Student: Which surface of the target, L-dopachrome isomerase from Polyporaceae, does this 66-residue minibinder cover?

Target: MPFLELRTNVTVEDPKAFCLQFSKLAAEVLGKPETYISVHLDQGKPLTFAGSFEPAFLLTIMGLGFTEEGNSQIASVVFKFLKEKLNIPGDRGYIHFIDPGPHWIGFNNTTVAQFRKQ

Starting binder: NARLRKRYLRQIARISKRLDRLFRRLERIDRAGLPGAAAKMARVRKKIAKVNAELEKVLDKYVATS

The predicted pose of the binder on its target:
Amino acid sequence: MPFLELRTNVTVEDPKAFCLQFSKLAAEVLGKPETYISVHLDQGKPLTFAGSFEPAFLLTIMGLGFTEEGNSQIASVVFKFLKEKLNIPGDRGYIHFIDPGPHWIGFNNTTVAQFRKQ
Amino acid sequence: NARLRKRYLRQIARISKRLDRLFRRLERIDRAGLPGAAAKMARVRKKIAKVNAELEKVLDKYVATS
């Protein structure tokens, strides 16, 4: 049930197209159907990194089943994508991986844990 | 091409595992602190640089197809 929340001081020319591209990439790299993926872009807002306003980002990826090794792979792909699409260098952003467990995510009027039992 | 992108993702996963092993080896040499550790660590860092270059090439190909 992954979501991706990208905060950046970069203004994206076509933000809807970017979100759609990121959603498809996320489905591939996370190995989840795109029907369970959500992407939110919060663009063009004040954001410092290392004490400057040069291009930067903060990204939260919430999902289930994250591992240390898997997160390294996901990170390398996502950093490359953000560098190529937004021209943000990999040393000017953090990726926060959150795996809350299925009892702590709600979906379809219940928890993910209960939804999956149906 | 979805089959090509899947192939690149598998390559990225394999290369990432190789890097993880090299970083763990570097940490073990550093912790042990034996004579010759600096020379051993330099050789491992050269391997890491080579594997990183390989990863960058596959990442470039994968994102270009996205």

Tutor: Its two helices cover a helical face where the target's hydrophobic L25, V77 and F81 lie among charged residues such as E28, E69, K80 and E84. Every structure and outcome here is computed rather than measured. Each mutant is compared with the baseline, the best design so far.

Student: Binder D60, in helix 2, forms a salt bridge with target K80 but sits near the like-charged E84. What's the binding outcome of D60Y?

Tutor: A large predicted reduction, with no reliable bound pose. Losing the bridge may cost more than easing the repulsion saves.

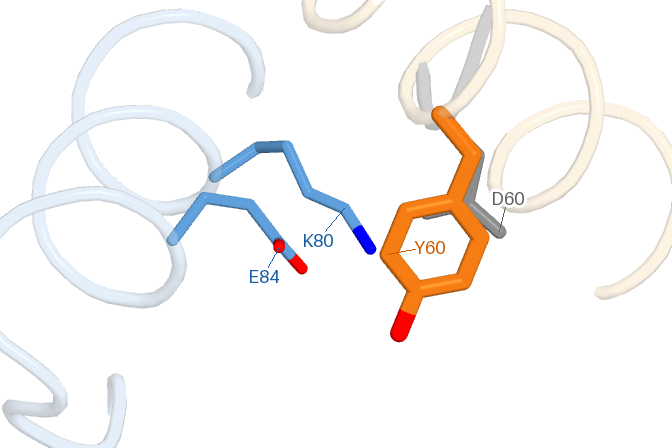
D60Y is overlaid on the baseline pose, with the old side chain gray, the new one orange and target K80 and E84 blue. Here and below, any dashes link polar atoms that lie close in one sampled model; the text follows the consensus of the predictions, so the two can differ.

Student: E56, on the same helix, also pairs with target K80. If the binder carried E56Y, would binding get stronger?

Tutor: No, it is predicted to weaken sharply. The binder's placement becomes uncertain, again suggesting that K80 needs acidic partners.

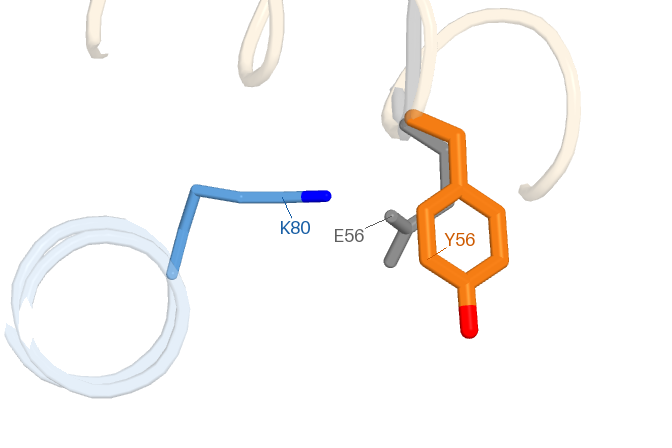
E56Y is laid onto the baseline pose beside target K80.

Student: Binder I12, in helix 1, touches target V77, while Y62, in helix 2, touches target L25 and V77 and hydrogen-bonds to E28. Does I12N with Y62V strengthen binding?

Tutor: No, predicted binding gets weaker, and no clear pose emerges. Both edits remove nonpolar surface, so either could be responsible.

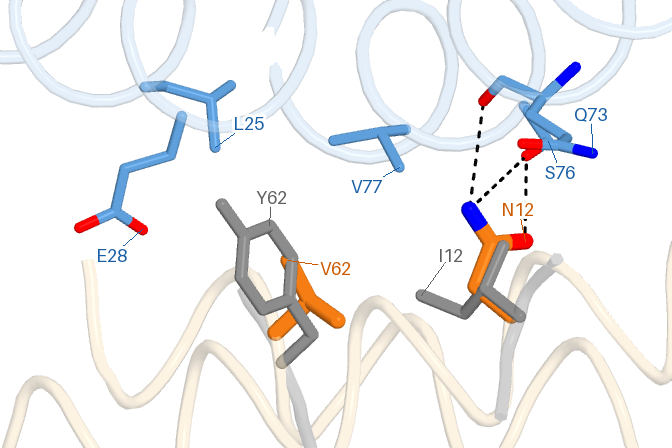
I12N and Y62V appear with target L25, E28, Q73, S76 and V77.

Student: Binder V51, in helix 2, has no lasting target contact. Would V51T hurt how the binder sticks?

Tutor: No, no real effect is expected. Threonine is similar in size and makes no steady contact either.

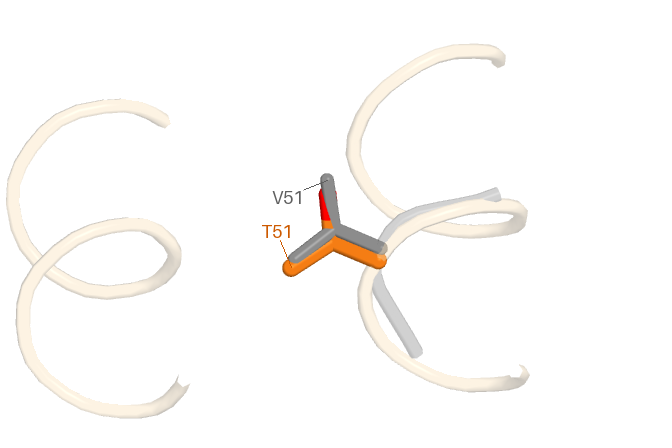
V51T is shown with no target residue near enough to draw.

Student: Binder K17, in helix 1, rests against target E69, and D60 pairs with target K80. What's the outcome of K17Y with D60R?

Tutor: A large drop in predicted binding, without a dependable pose. Arginine may repel K80, and tyrosine removes a positive charge near E69, but their effects can't be separated.

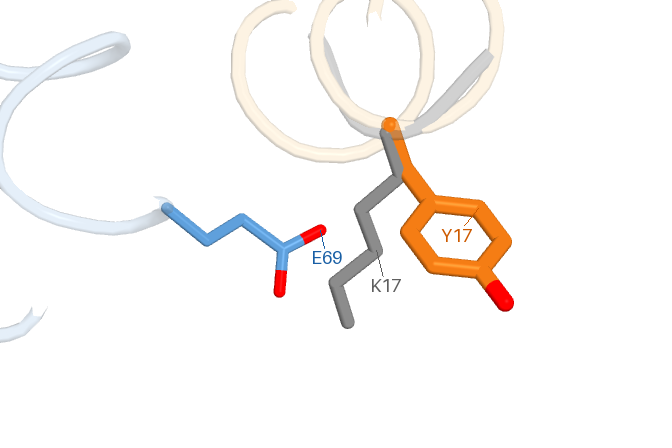
K17Y is overlaid on the baseline pose near target E69.

Student: V63, near the end of helix 2, touches target K80, F81 and E84. If the binder carried V63F, would binding get stronger?

Tutor: Yes, it is predicted to, and this mutant becomes the baseline. The ring reaches target L25 and V77 while keeping K80 and F81, probably filling the hydrophobic patch better. Binder L9, I12 and A13 gain contact with target Q73, while binder Y62 leaves V77.

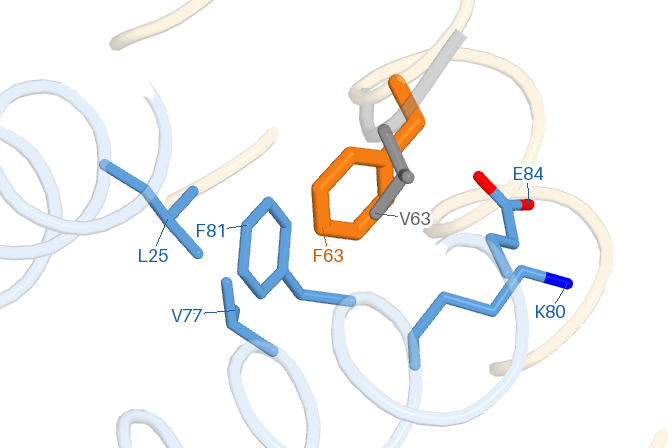
V63F is shown among target L25, V77, K80, F81 and E84.

Student: Binder D20, in helix 1, now hydrogen-bonds to target S72. Does D20V strengthen binding?

Tutor: Yes, predicted binding strengthens, and the edit is kept. Valine lies against target E68 and E69, where an acid was probably unwelcome. Binder S16 gains a hydrogen bond to target Q73's backbone and binder R24 a salt bridge to E69, though binder R5 and Y62 lose their packing against target E28.

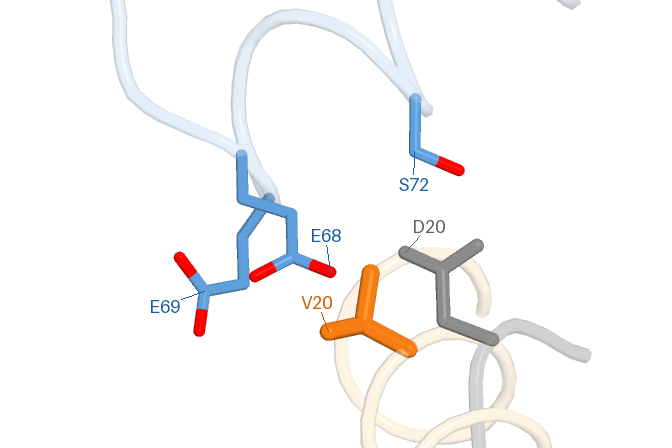
D20V appears beside target E68, E69 and S72.

Student: Binder R24, in helix 1, pairs with target E68 and E69. Would R24S hurt?

Tutor: No, little change is predicted. Serine has no steady target contact, so those bridges seem to add little, perhaps because water competes for the charges.

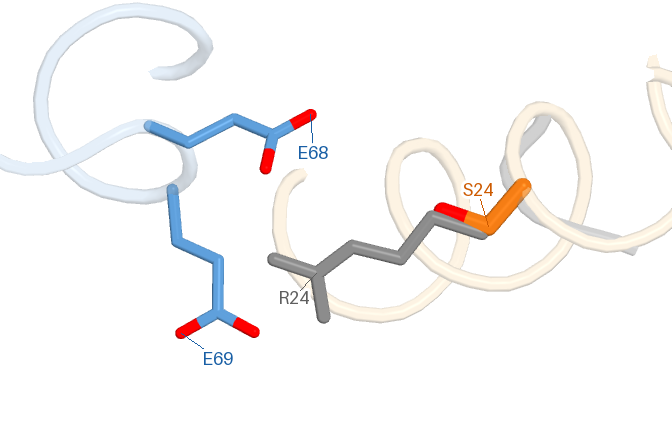
R24S is shown with target E68 and E69.

Student: Binder F63 nestles among target L25, V77, K80, F81 and E84. What's the outcome of F63H?

Tutor: A reduction in predicted binding. Histidine keeps those neighbours and hydrogen-bonds to V77's backbone, and binder Y62 regains V77. A more polar ring probably suits this patch less.

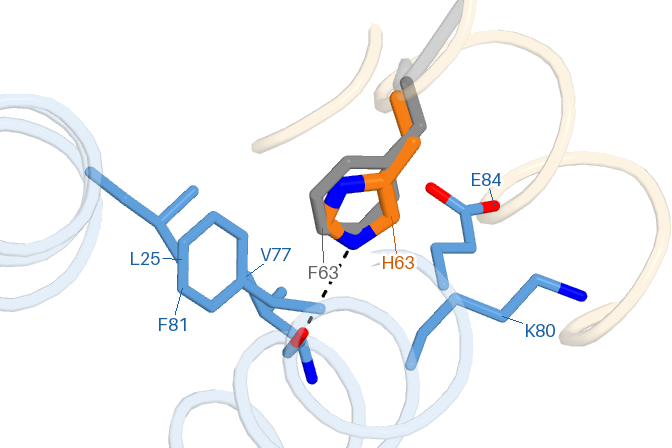
F63H appears among target L25, V77, K80, F81 and E84.

Student: In helix 1, binder L9 touches target E28, and its backbone hydrogen-bonds to target Q73, which binder A13 only grazes. With L9A and A13K, would binding get stronger?

Tutor: No, it is expected to weaken greatly, and the pose is uncertain. Lost leucine packing, crowding by lysine or both could explain it.

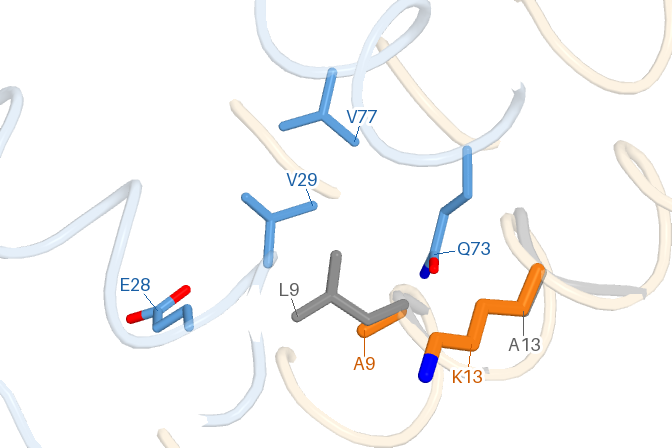
L9A and A13K are laid onto the baseline pose with target E28, V29, Q73 and V77.

Student: Binder L59, in helix 2, sits against target S76, V77 and K80. Does L59N strengthen binding?

Tutor: No, modelled binding gets weaker. Asparagine keeps K80 and hydrogen-bonds to S76's backbone, which apparently can't replace the lost hydrophobic contact with V77.

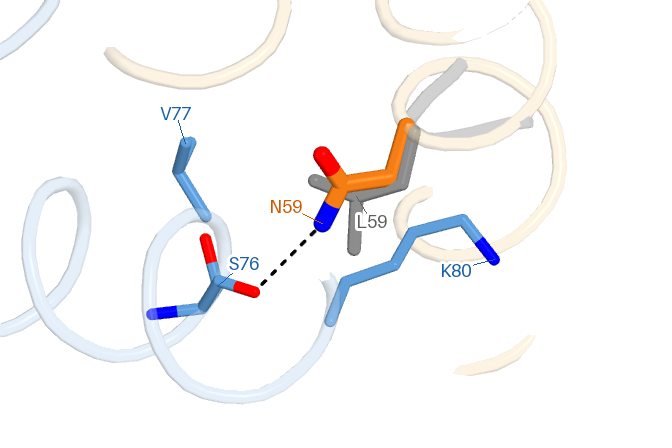
L59N is shown beside target S76, V77 and K80.

Student: Back at binder F63, on the patch around target V77, would F63Y hurt?

Tutor: Yes, it's predicted to hurt. Tyrosine hydrogen-bonds to target V77's backbone but loses packing against V77 and E84. As with histidine, a polar group seems costly here.

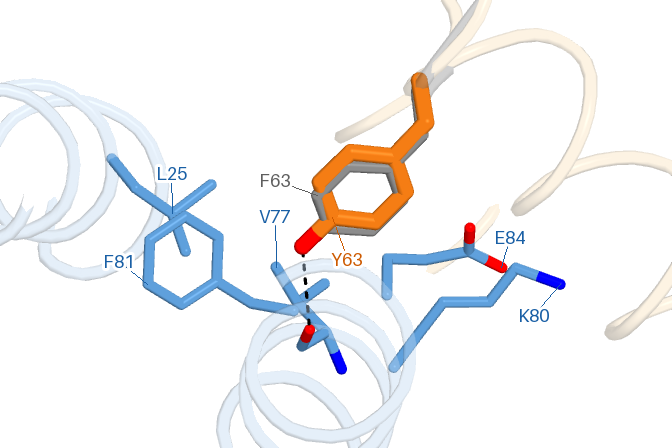
F63Y appears with target L25, V77, K80, F81 and E84.

Student: And where binder L59 meets target S76, V77 and K80, what's the outcome of L59F?

Tutor: A large predicted loss of binding. The binder can't be placed reliably, perhaps because the ring is too bulky for this spot.

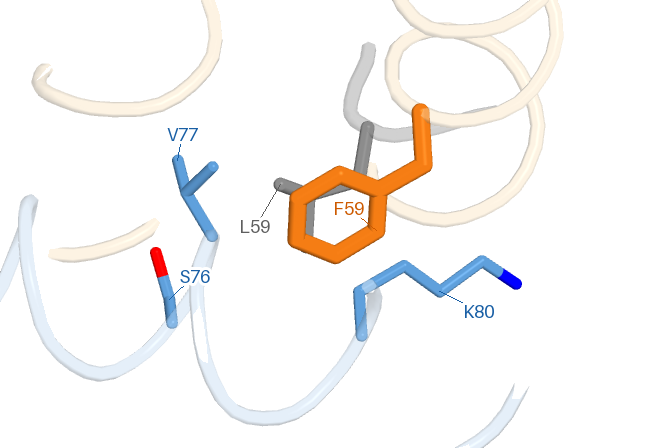
L59F is shown with target S76, V77 and K80.

Student: Binder D60 pairs with target K80, and F63 covers the hydrophobic patch. With D60N and F63Q, would binding get stronger?

Tutor: No, it is predicted to be far weaker. The salt bridge becomes a hydrogen bond, and glutamine misses target L25 and V77, although binder Y62 regains V77. Both edits may contribute.

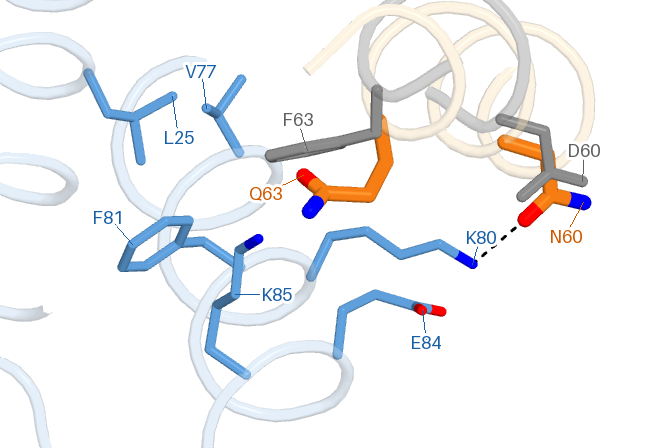
D60N and F63Q appear with target L25, V77, K80, F81, E84 and K85.

Student: Does L59V, shortening the binder's leucine against target S76, V77 and K80, strengthen binding?

Tutor: No, computed binding gets weaker. Valine keeps only K80, and binder E56 loses its salt bridge to that lysine. Being hydrophobic seems insufficient without leucine's reach.

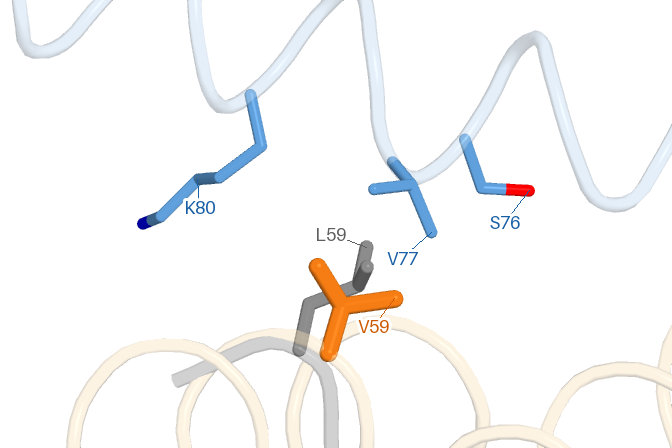
L59V is shown near target S76, V77 and K80.

Student: Binder Y62 touches target L25 and hydrogen-bonds to E28. Would Y62E hurt?

Tutor: Yes, it's predicted to hurt badly, leaving no trustworthy pose. Glutamate removes the ring beside L25 and probably repels E28.

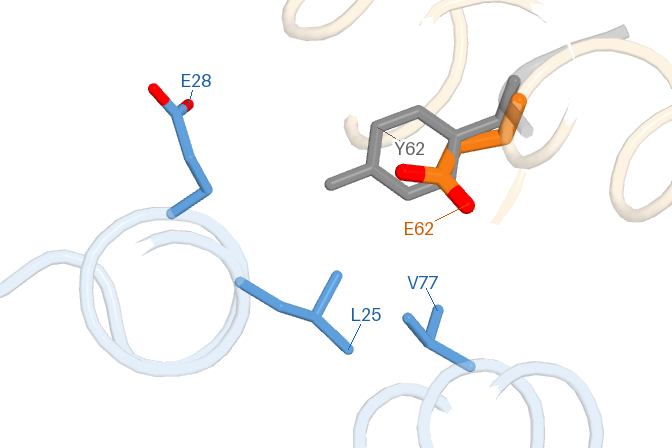
Y62E appears with target L25, E28 and V77.

Student: Binder S16, in helix 1, touches target S72 and Q73, hydrogen-bonding to the latter's backbone, while Y62 still meets target L25 and E28. What's the outcome of S16N with Y62F?

Tutor: A predicted improvement, so both edits are kept. Asparagine hydrogen-bonds to target S72 and S76, phenylalanine keeps L25 without the E28 bond, and binder I12 loses contact with Q73. Asparagine's longer reach may help, but neither edit can be credited alone.

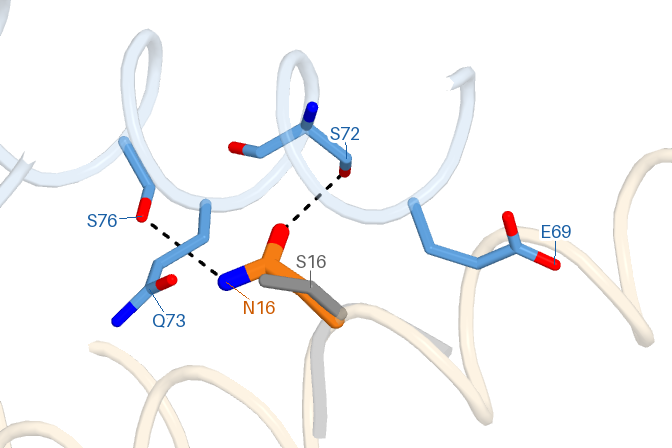
S16N is shown with target E69, S72, Q73 and S76.

Student: Which design is best overall?

Tutor: The one carrying S16N, D20V, Y62F and V63F. It is predicted to bind far better than the start, with a confidently modelled interface.

Final binder: NARLRKRYLRQIARINKRLVRLFRRLERIDRAGLPGAAAKMARVRKKIAKVNAELEKVLDKFFATS

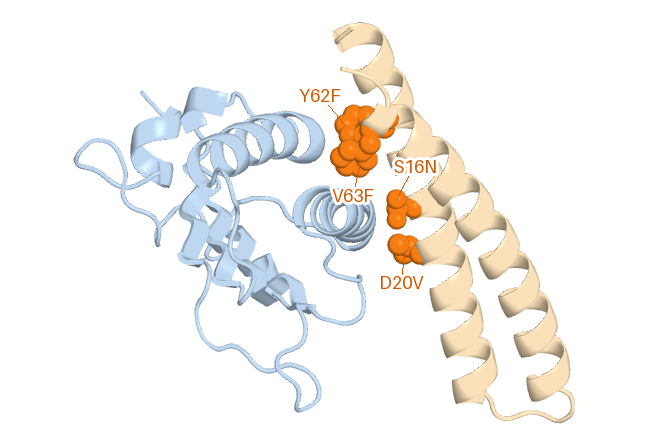
The whole final complex shows the target pale blue and the binder pale orange, with side chains changed from the start as orange spheres.

Student: So what does this target want from a binder?

Tutor: The predictions favor well-fitted hydrophobic side chains over target L25, V77 and F81. At binder position 63, phenylalanine beats valine and the more polar rings. At 59, leucine beats shorter, bulkier and polar replacements. Position 62 appears to suit an aromatic ring, with the hydroxyl dispensable, at least alongside N16.

Around that core, they favor keeping binder E56 and D60 acidic for target K80, and valine over aspartate at 20, beside target E68 and E69. Binder L9, I12 and a polar N16 facing the target's serines also look useful, though that evidence comes from paired edits. Binder positions 24 and 51 tolerate the small polar replacements tried.

They argue against placing acids beside target E28, E68 or E69, and against trading hydrophobic character at binder 59 or 63 for an extra hydrogen bond.